The target was a DNA-binding transcriptional regulator with an XRE-family HTH domain, from Paracoccaceae.

Target sequence: MDKPFADQASRILWHRALLQYTQDEYARRAGLKRAAINNYESGDFQIGLAAARALRKTYGLSLDFIYEGEVEALPMNLRKALLDKPIDR

Starting minibinder: SIDFKKVGHDAVNYLLDEYDDDKDDKMDEAMDEAGKLVRKLRKVEDKKEQRRIAREIVSIIEKAGVEGLLEFIEKKHGKKALEEVAAAN

Here is the predicted structure of the unmutated complex.
């Protein structure tokens, strides 16, 4: 299976692009390594719970959105951003 | 038989999940290099080449100072798998 976690990857990439952060800035602010963000954005690896909680703590990105794509779990500003700039499919 | 594709994938997953608080550039570089090798490994059908790549992934992670990887591999994939990927020395 090529890119078994492509959906999770696309949601992380979408959020990083929304903030206009490099992978390094995005990771550093969340206390994560840049290479970890790069690997999660590749779709090859599922983001681990500790890393996902770090993204939630730092950026407000809900776990249900990260793992399952649940749009209604996002705060209003992020839901509006998603409507304006949908995730590439 | 030994699923070297899964062994390599699980080894990188172990690295990403267990050492996300380490800011060392060596760890960051190991995550990048090992992640690329998993992508390559996924495309290889020759068992000898699969084994070679899986050995390289394990070596990279160990050289970065990651502890517990070999115990993890033995527990998840068995002693024979451990012997096949840890035989670099």
């Amino acid at each position: 299976m090529d890119k078994p976690f492509a959906d999770q990857a696309s949601r992380i990439l979408w959020h990083r692009a929304l903030l206009q952060y490099t992978q390094d800035e995005y990771a550093r602010r969340a206390g994560l390594k840049r290479a970890a963000i790069n690997n999660y954005e590749s779709g090859d690896f599922q983001i681990g719970l500790a890393a996902a909680r770090a993204l939630r703590k730092t950026y407000g990105l809900s776990l249900d959105f990260i793992y399952e794509g649940e749009v209604e779990a996002l705060p209003m500003n992020l839901r509006k951003a998603l409507l304006d700039k949908p995730i590439d499919r | 038989s030994i699923d070297f594709k899964k062994v390599g994938h699980d080894a990188v997953n172990y690295l990403l999940d267990e050492y996300d608080d380490d800011k060392d550039d060596k760890m960051d570089e190991a995550m990048d290099e090992a992640g690329k090798l998993v992508r390559k490994l996924r495309k290889v059908e020759d068992k000898k080449e699969q084994r070679r790549i899986a050995r390289e992934i394990v070596s990279i992670i160990e050289k970065a100072g990651v502890e517990g990887l070999l115990e993890f591999i033995e527990k998840k994939h068995g002693k024979k798998a451990l012997e096949e990927v840890a035989a670099a020395n």

Nothing here was measured at the bench: every structure and outcome was a computed prediction.

## L16V

The first mutant shortened Leu16, which sat in the binder's first helix against the target's Ala36, Asn39, Tyr40 and Phe45. L16V was predicted to diminish binding and was dropped. The mutant could not be placed reliably on the target, but valine probably lacked the reach to fill this largely nonpolar patch.

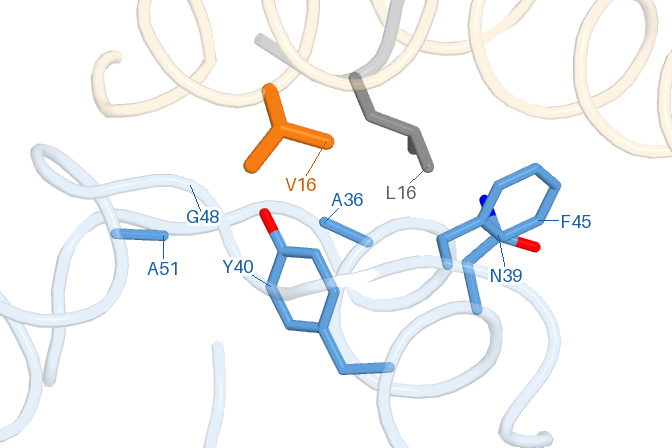
L16V, with the old side chain in gray, the new one in orange, and target residues including Ala36, Asn39, Tyr40 and Phe45 in blue. In every panel, a dashed line is a polar contact in that particular model; the description keeps to bonds found in a majority of the models.

## D28V

In the binder's second helix, Asp28 formed a salt bridge with target Arg34 and hydrogen-bonded to the backbone of that residue and neighboring Ala35. D28V was expected to be a much weaker binder, so the starting sequence remained the working design. No trustworthy bound structure emerged, though valine's side chain could have supplied none of those polar interactions.

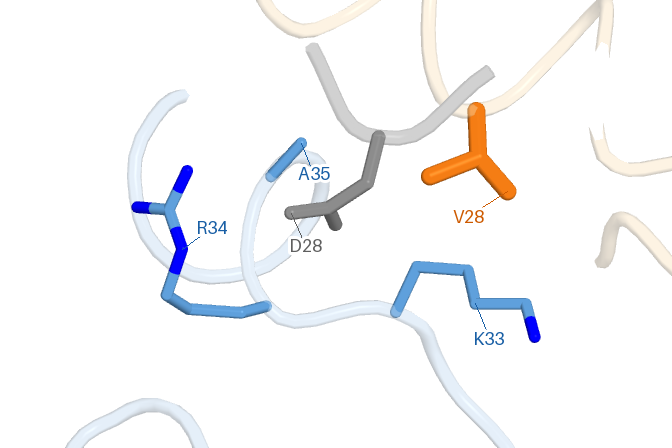
D28V beside target Lys33, Arg34 and Ala35.

## D20A

Asp20, in a binder loop, only grazed target Lys33. With D20A the modelled interface improved greatly, and this mutant became the working design.

Ala20 formed a backbone-to-backbone hydrogen bond with Lys33, while binder Asp28 leaned against that lysine and moved its salt bridge there from target Arg34. A small, uncharged side chain may have let the loop settle close enough for the main chains to pair.

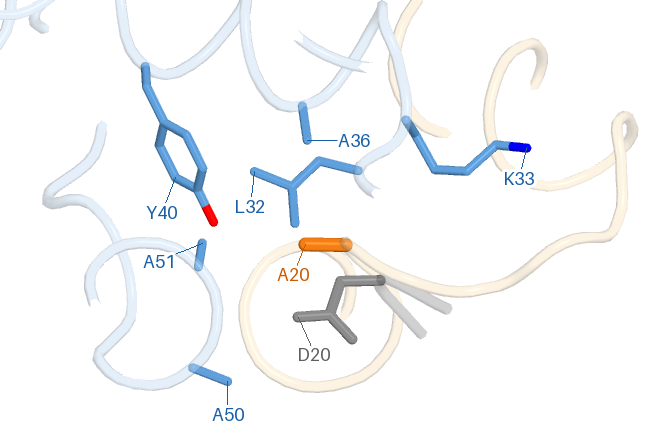
D20A among target Leu32, Lys33, Ala36 and Tyr40.

## V12W

V12W put tryptophan in the binder's first helix, where valine had rested on target Phe45. The substitution was predicted to be strongly deleterious and was discarded. Its bound arrangement was too uncertain to interpret, but the large indole ring plausibly did not fit.

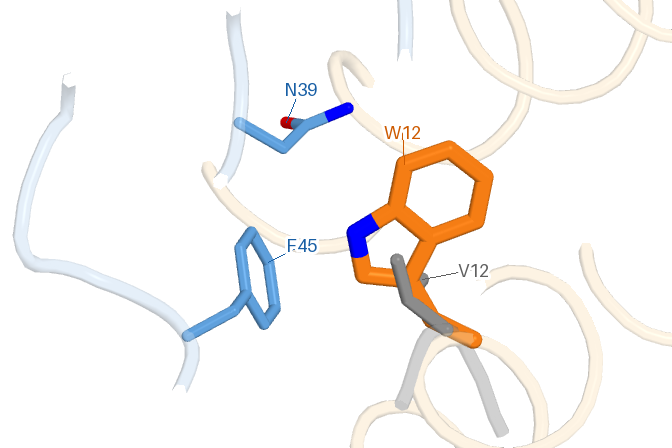
V12W near target Asn39 and Phe45.

## D28V alongside Ala20

D28V now replaced an aspartate that lay against target Lys33 and Ala35, paired with the lysine's charge, and hydrogen-bonded to the target backbone at Arg34 and Ala35. This time it was predicted to be neutral, and Asp28 stayed.

Val28 still touched Lys33, and binder Asp25 took over the salt bridge. That handover, with the loop's new backbone bond, may have cushioned the loss. The cost of a substitution evidently depended on the sequence around it.

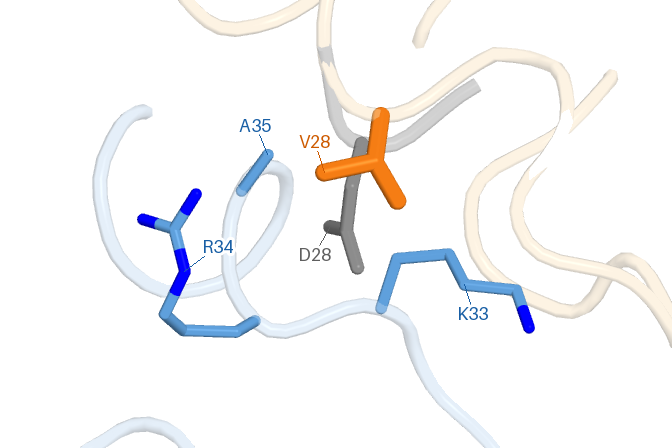
D28V in the Ala20 design, with target Lys33, Arg34 and Ala35.

## R42N

Arg42, in the binder's second helix, lay against target Asp44 and formed a salt bridge with it. R42N left the modelled interface about as good as before and was not kept. Asparagine hydrogen-bonded to Asp44 instead, which perhaps sufficed with binder Arg39 still offering a positive charge nearby.

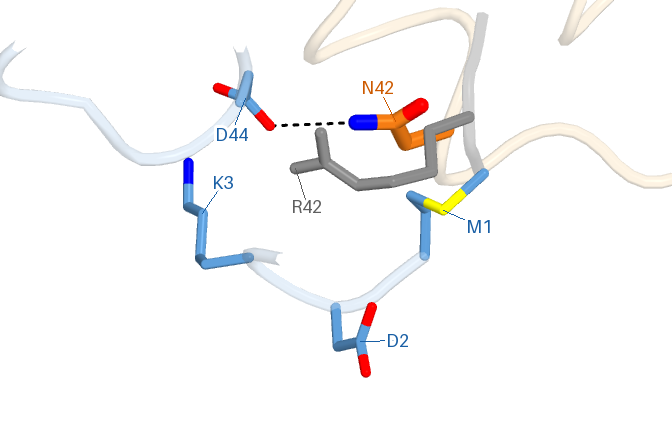
R42N with target Asp2, Lys3 and Asp44.

## V38K

V38K introduced a charge into the binder's second helix, where valine had touched target Phe45. The modelled interface deteriorated, so valine remained. Lysine kept the ring contact and gained a salt bridge to target Asp44, but binder His9 lost its hydrogen bond to that residue's backbone. The new pairing probably could not repay this loss and the cost of placing a charge in nonpolar surroundings.

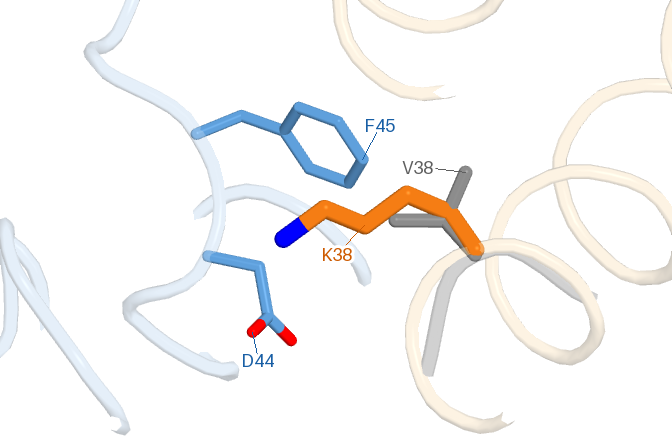
V38K next to target Asp44 and Phe45.

## L16F

L16F enlarged the binder leucine nestled among target Ala36, Asn39, Tyr40 and Phe45. It was predicted to diminish binding sharply and was rejected.

Phe16 touched Asn39 and Phe45, and its backbone hydrogen-bonded to Tyr40, but the packing against Ala36 and Tyr40 disappeared. Binder Met31 also lost its backbone hydrogen bond to target Asn39. A flat, rigid ring seemed a poor match for a site that suited branched leucine.

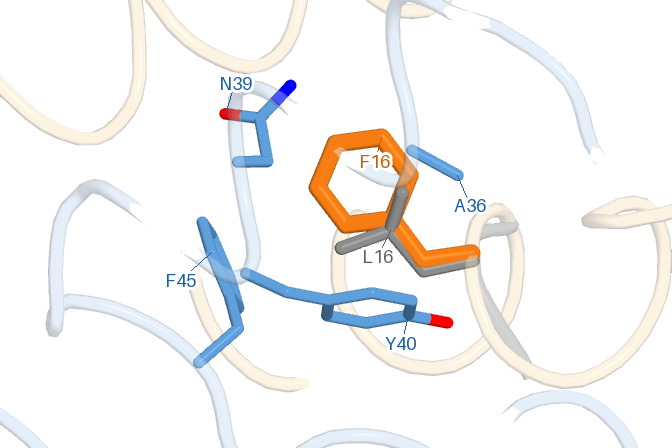
L16F against target Ala36, Asn39, Tyr40 and Phe45.

## N13Q

Asn13, in the binder's first helix, scarcely reached target Phe45 and Gln46. N13Q was predicted to boost binding and joined D20A in the working design.

Glutamine lay against Phe45 and hydrogen-bonded to the backbone of Gln46, suggesting that one extra methylene brought its amide within range. Elsewhere, the salt bridge to target Lys33 passed from binder Asp28 to Asp25.

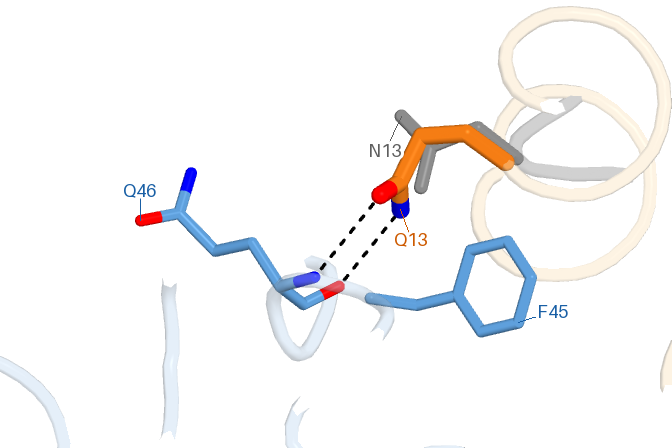
N13Q beside target Phe45 and Gln46.

## V38I

V38I added a carbon to the binder valine bordering target Phe45. The substitution was predicted to be neutral and was not adopted. Isoleucine made the same contact, apparently gaining little from its extra size.

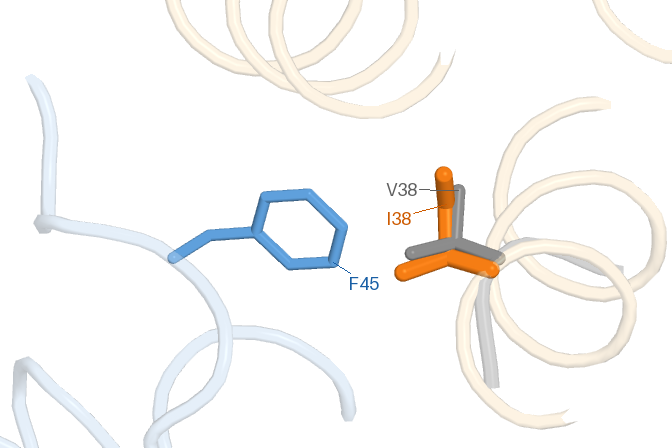
V38I next to target Phe45.

## V38M

V38M offered target Phe45 a longer, more flexible neighbor than binder Val38. Predicted binding hardly changed, and valine again stayed. Methionine also rested on the ring. Together with isoleucine and lysine, it suggested that nonpolar character mattered more here than exact shape.

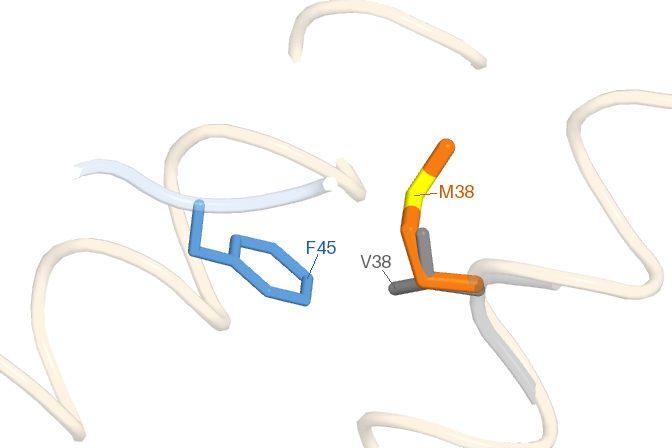
V38M beside target Phe45.

## L16G

L16G removed the binder side chain that spanned target Ala36, Asn39, Tyr40 and Phe45. This mutant was expected to be a far weaker binder and was set aside. Glycine retained only the backbone hydrogen bond to Tyr40, and binder Met31 lost contact with target Ala35. As with valine and phenylalanine, the likely problem was a failure to fill the space as leucine did.

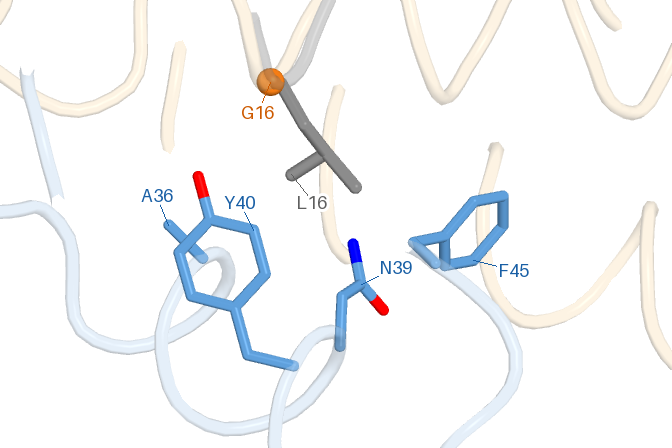
L16G amid target Ala36, Asn39, Tyr40 and Phe45.

## D32E

Asp32, in the binder's second helix, formed a salt bridge with target Arg34. Lengthening it through D32E was predicted to be neutral, leaving the working design unchanged. Glutamate preserved the bridge, presumably because the flexible arginine could accommodate either acid.

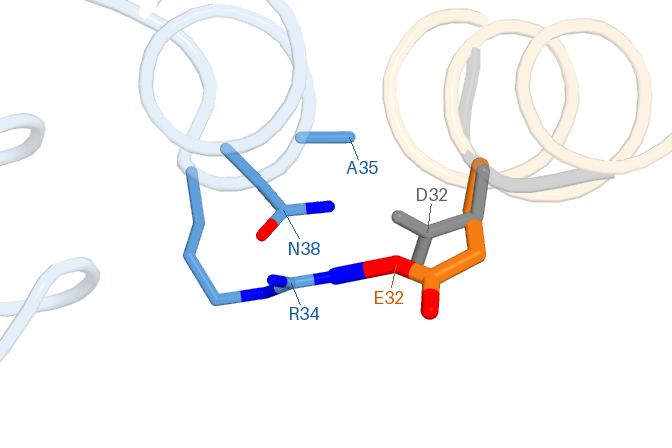
D32E with target Arg34, Ala35 and Asn38.

## D32I

D32I replaced the same acidic partner of target Arg34 with a hydrophobic residue. It was predicted to be deleterious, and aspartate was retained.

Isoleucine touched target Ala35 but gave up the salt bridge. Among other shifts, binder Arg39 lost a hydrogen bond to target Asn39. Since glutamate had been tolerated, the negative charge was probably what counted.

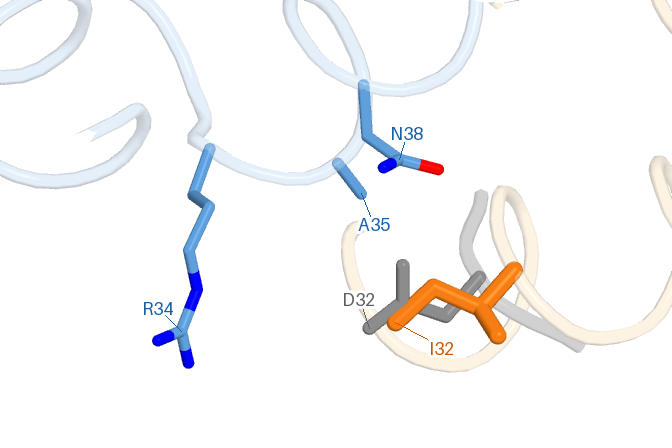
D32I near target Arg34, Ala35 and Asn38.

## R39K

From the binder's second helix, Arg39 hydrogen-bonded to target Asn39 and met target Asp44 through both packing and a salt bridge. With R39K, the modelled interface neither improved nor deteriorated appreciably, and arginine stayed. Lysine kept only the packing, but binder Arg42 gained contacts with Asp44, including a hydrogen bond to its backbone, which may have compensated.

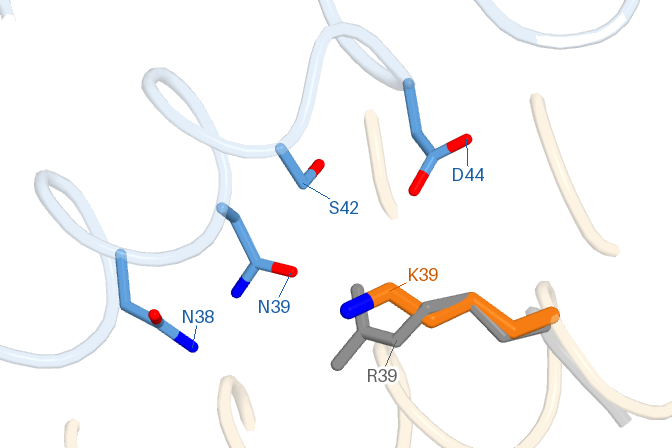
R39K among target Asn38, Asn39, Ser42 and Asp44.

## G35A

G35A added a methyl group in the binder's second helix, where glycine had just brushed target Asn39. The mutant was expected to bind about as well as the working design and was not carried forward.

The alanine reached target Phe45, but hydrogen bonds from binder His9 to target Asp44 and from binder Met31 to target Asn39 were lost. Gains and losses may have cancelled.

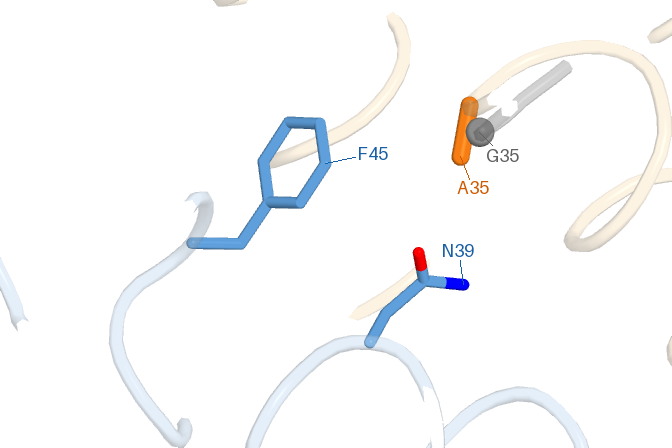
G35A near target Asn39 and Phe45.

## A20Y

A20Y placed an aromatic ring in the binder loop, where alanine's backbone paired with that of target Lys33. The mutant was expected to be a weaker binder, so Ala20 remained.

Tyrosine kept the backbone bond and reached target Leu32, Ala50 and Ala51. Binder Asp22 traded its hydrogen bond with target Lys33 for one with Gly31, and binder Arg39 lost its bond to target Asn39. These contacts did not clearly explain the outcome, though the bulky ring may have strained the loop.

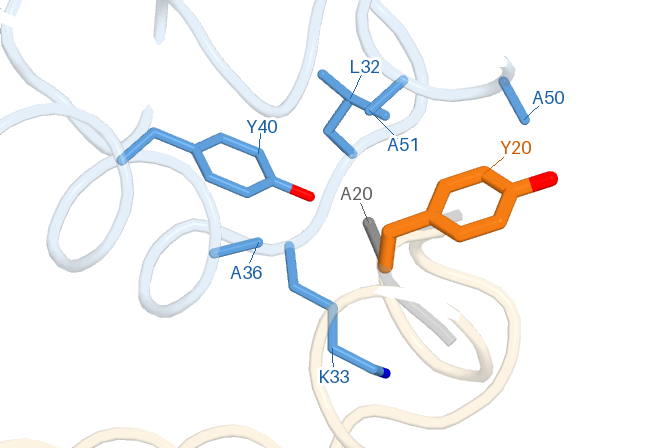
A20Y with target Leu32, Lys33, Ala50 and Ala51.

## What the predictions favored

The best design in the series was D20A/N13Q, expected to be a much stronger binder than the starting sequence.

Final sequence: SIDFKKVGHDAVQYLLDEYADDKDDKMDEAMDEAGKLVRKLRKVEDKKEQRRIAREIVSIIEKAGVEGLLEFIEKKHGKKALEEVAAAN

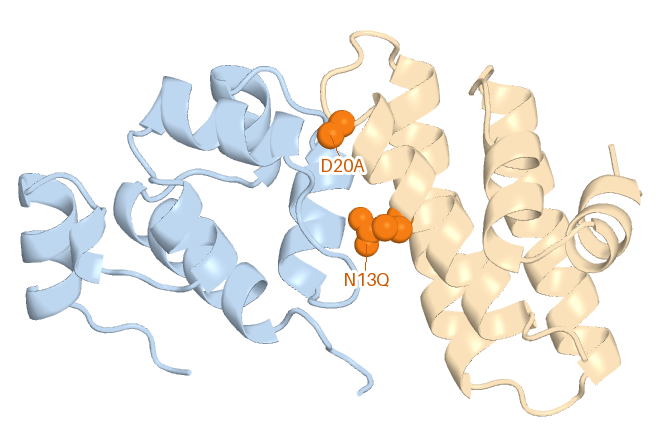
The final complex, with the target in pale blue, the binder in pale orange and the D20A/N13Q side chains as orange spheres.

The predictions favored closely fitted nonpolar side chains around target Phe45 and the adjoining Ala36 and Tyr40. On the binder, that meant leucine at 16, valine rather than tryptophan at 12, and valine, isoleucine or methionine at 38. Binder His9 and Met31 also lined the interface but were never varied.

Hydrogen bonds to the target's backbone accompanied both improvements: small alanine at binder position 20 paired with Lys33, and glutamine at 13 reached Gln46. Around these, the models favored an acid at binder position 32 for target Arg34. Binder Arg39 and Arg42 faced target Asp44, and each tolerated the polar replacement tried, whereas binder Asp28 appeared dispensable only once Ala20 was present.

The binder changes to avoid, by these predictions, were shrinking Leu16, placing bulky aromatics at 12, 16 or 20, putting lysine at 38 and exchanging the acid at 32 for a hydrophobic residue.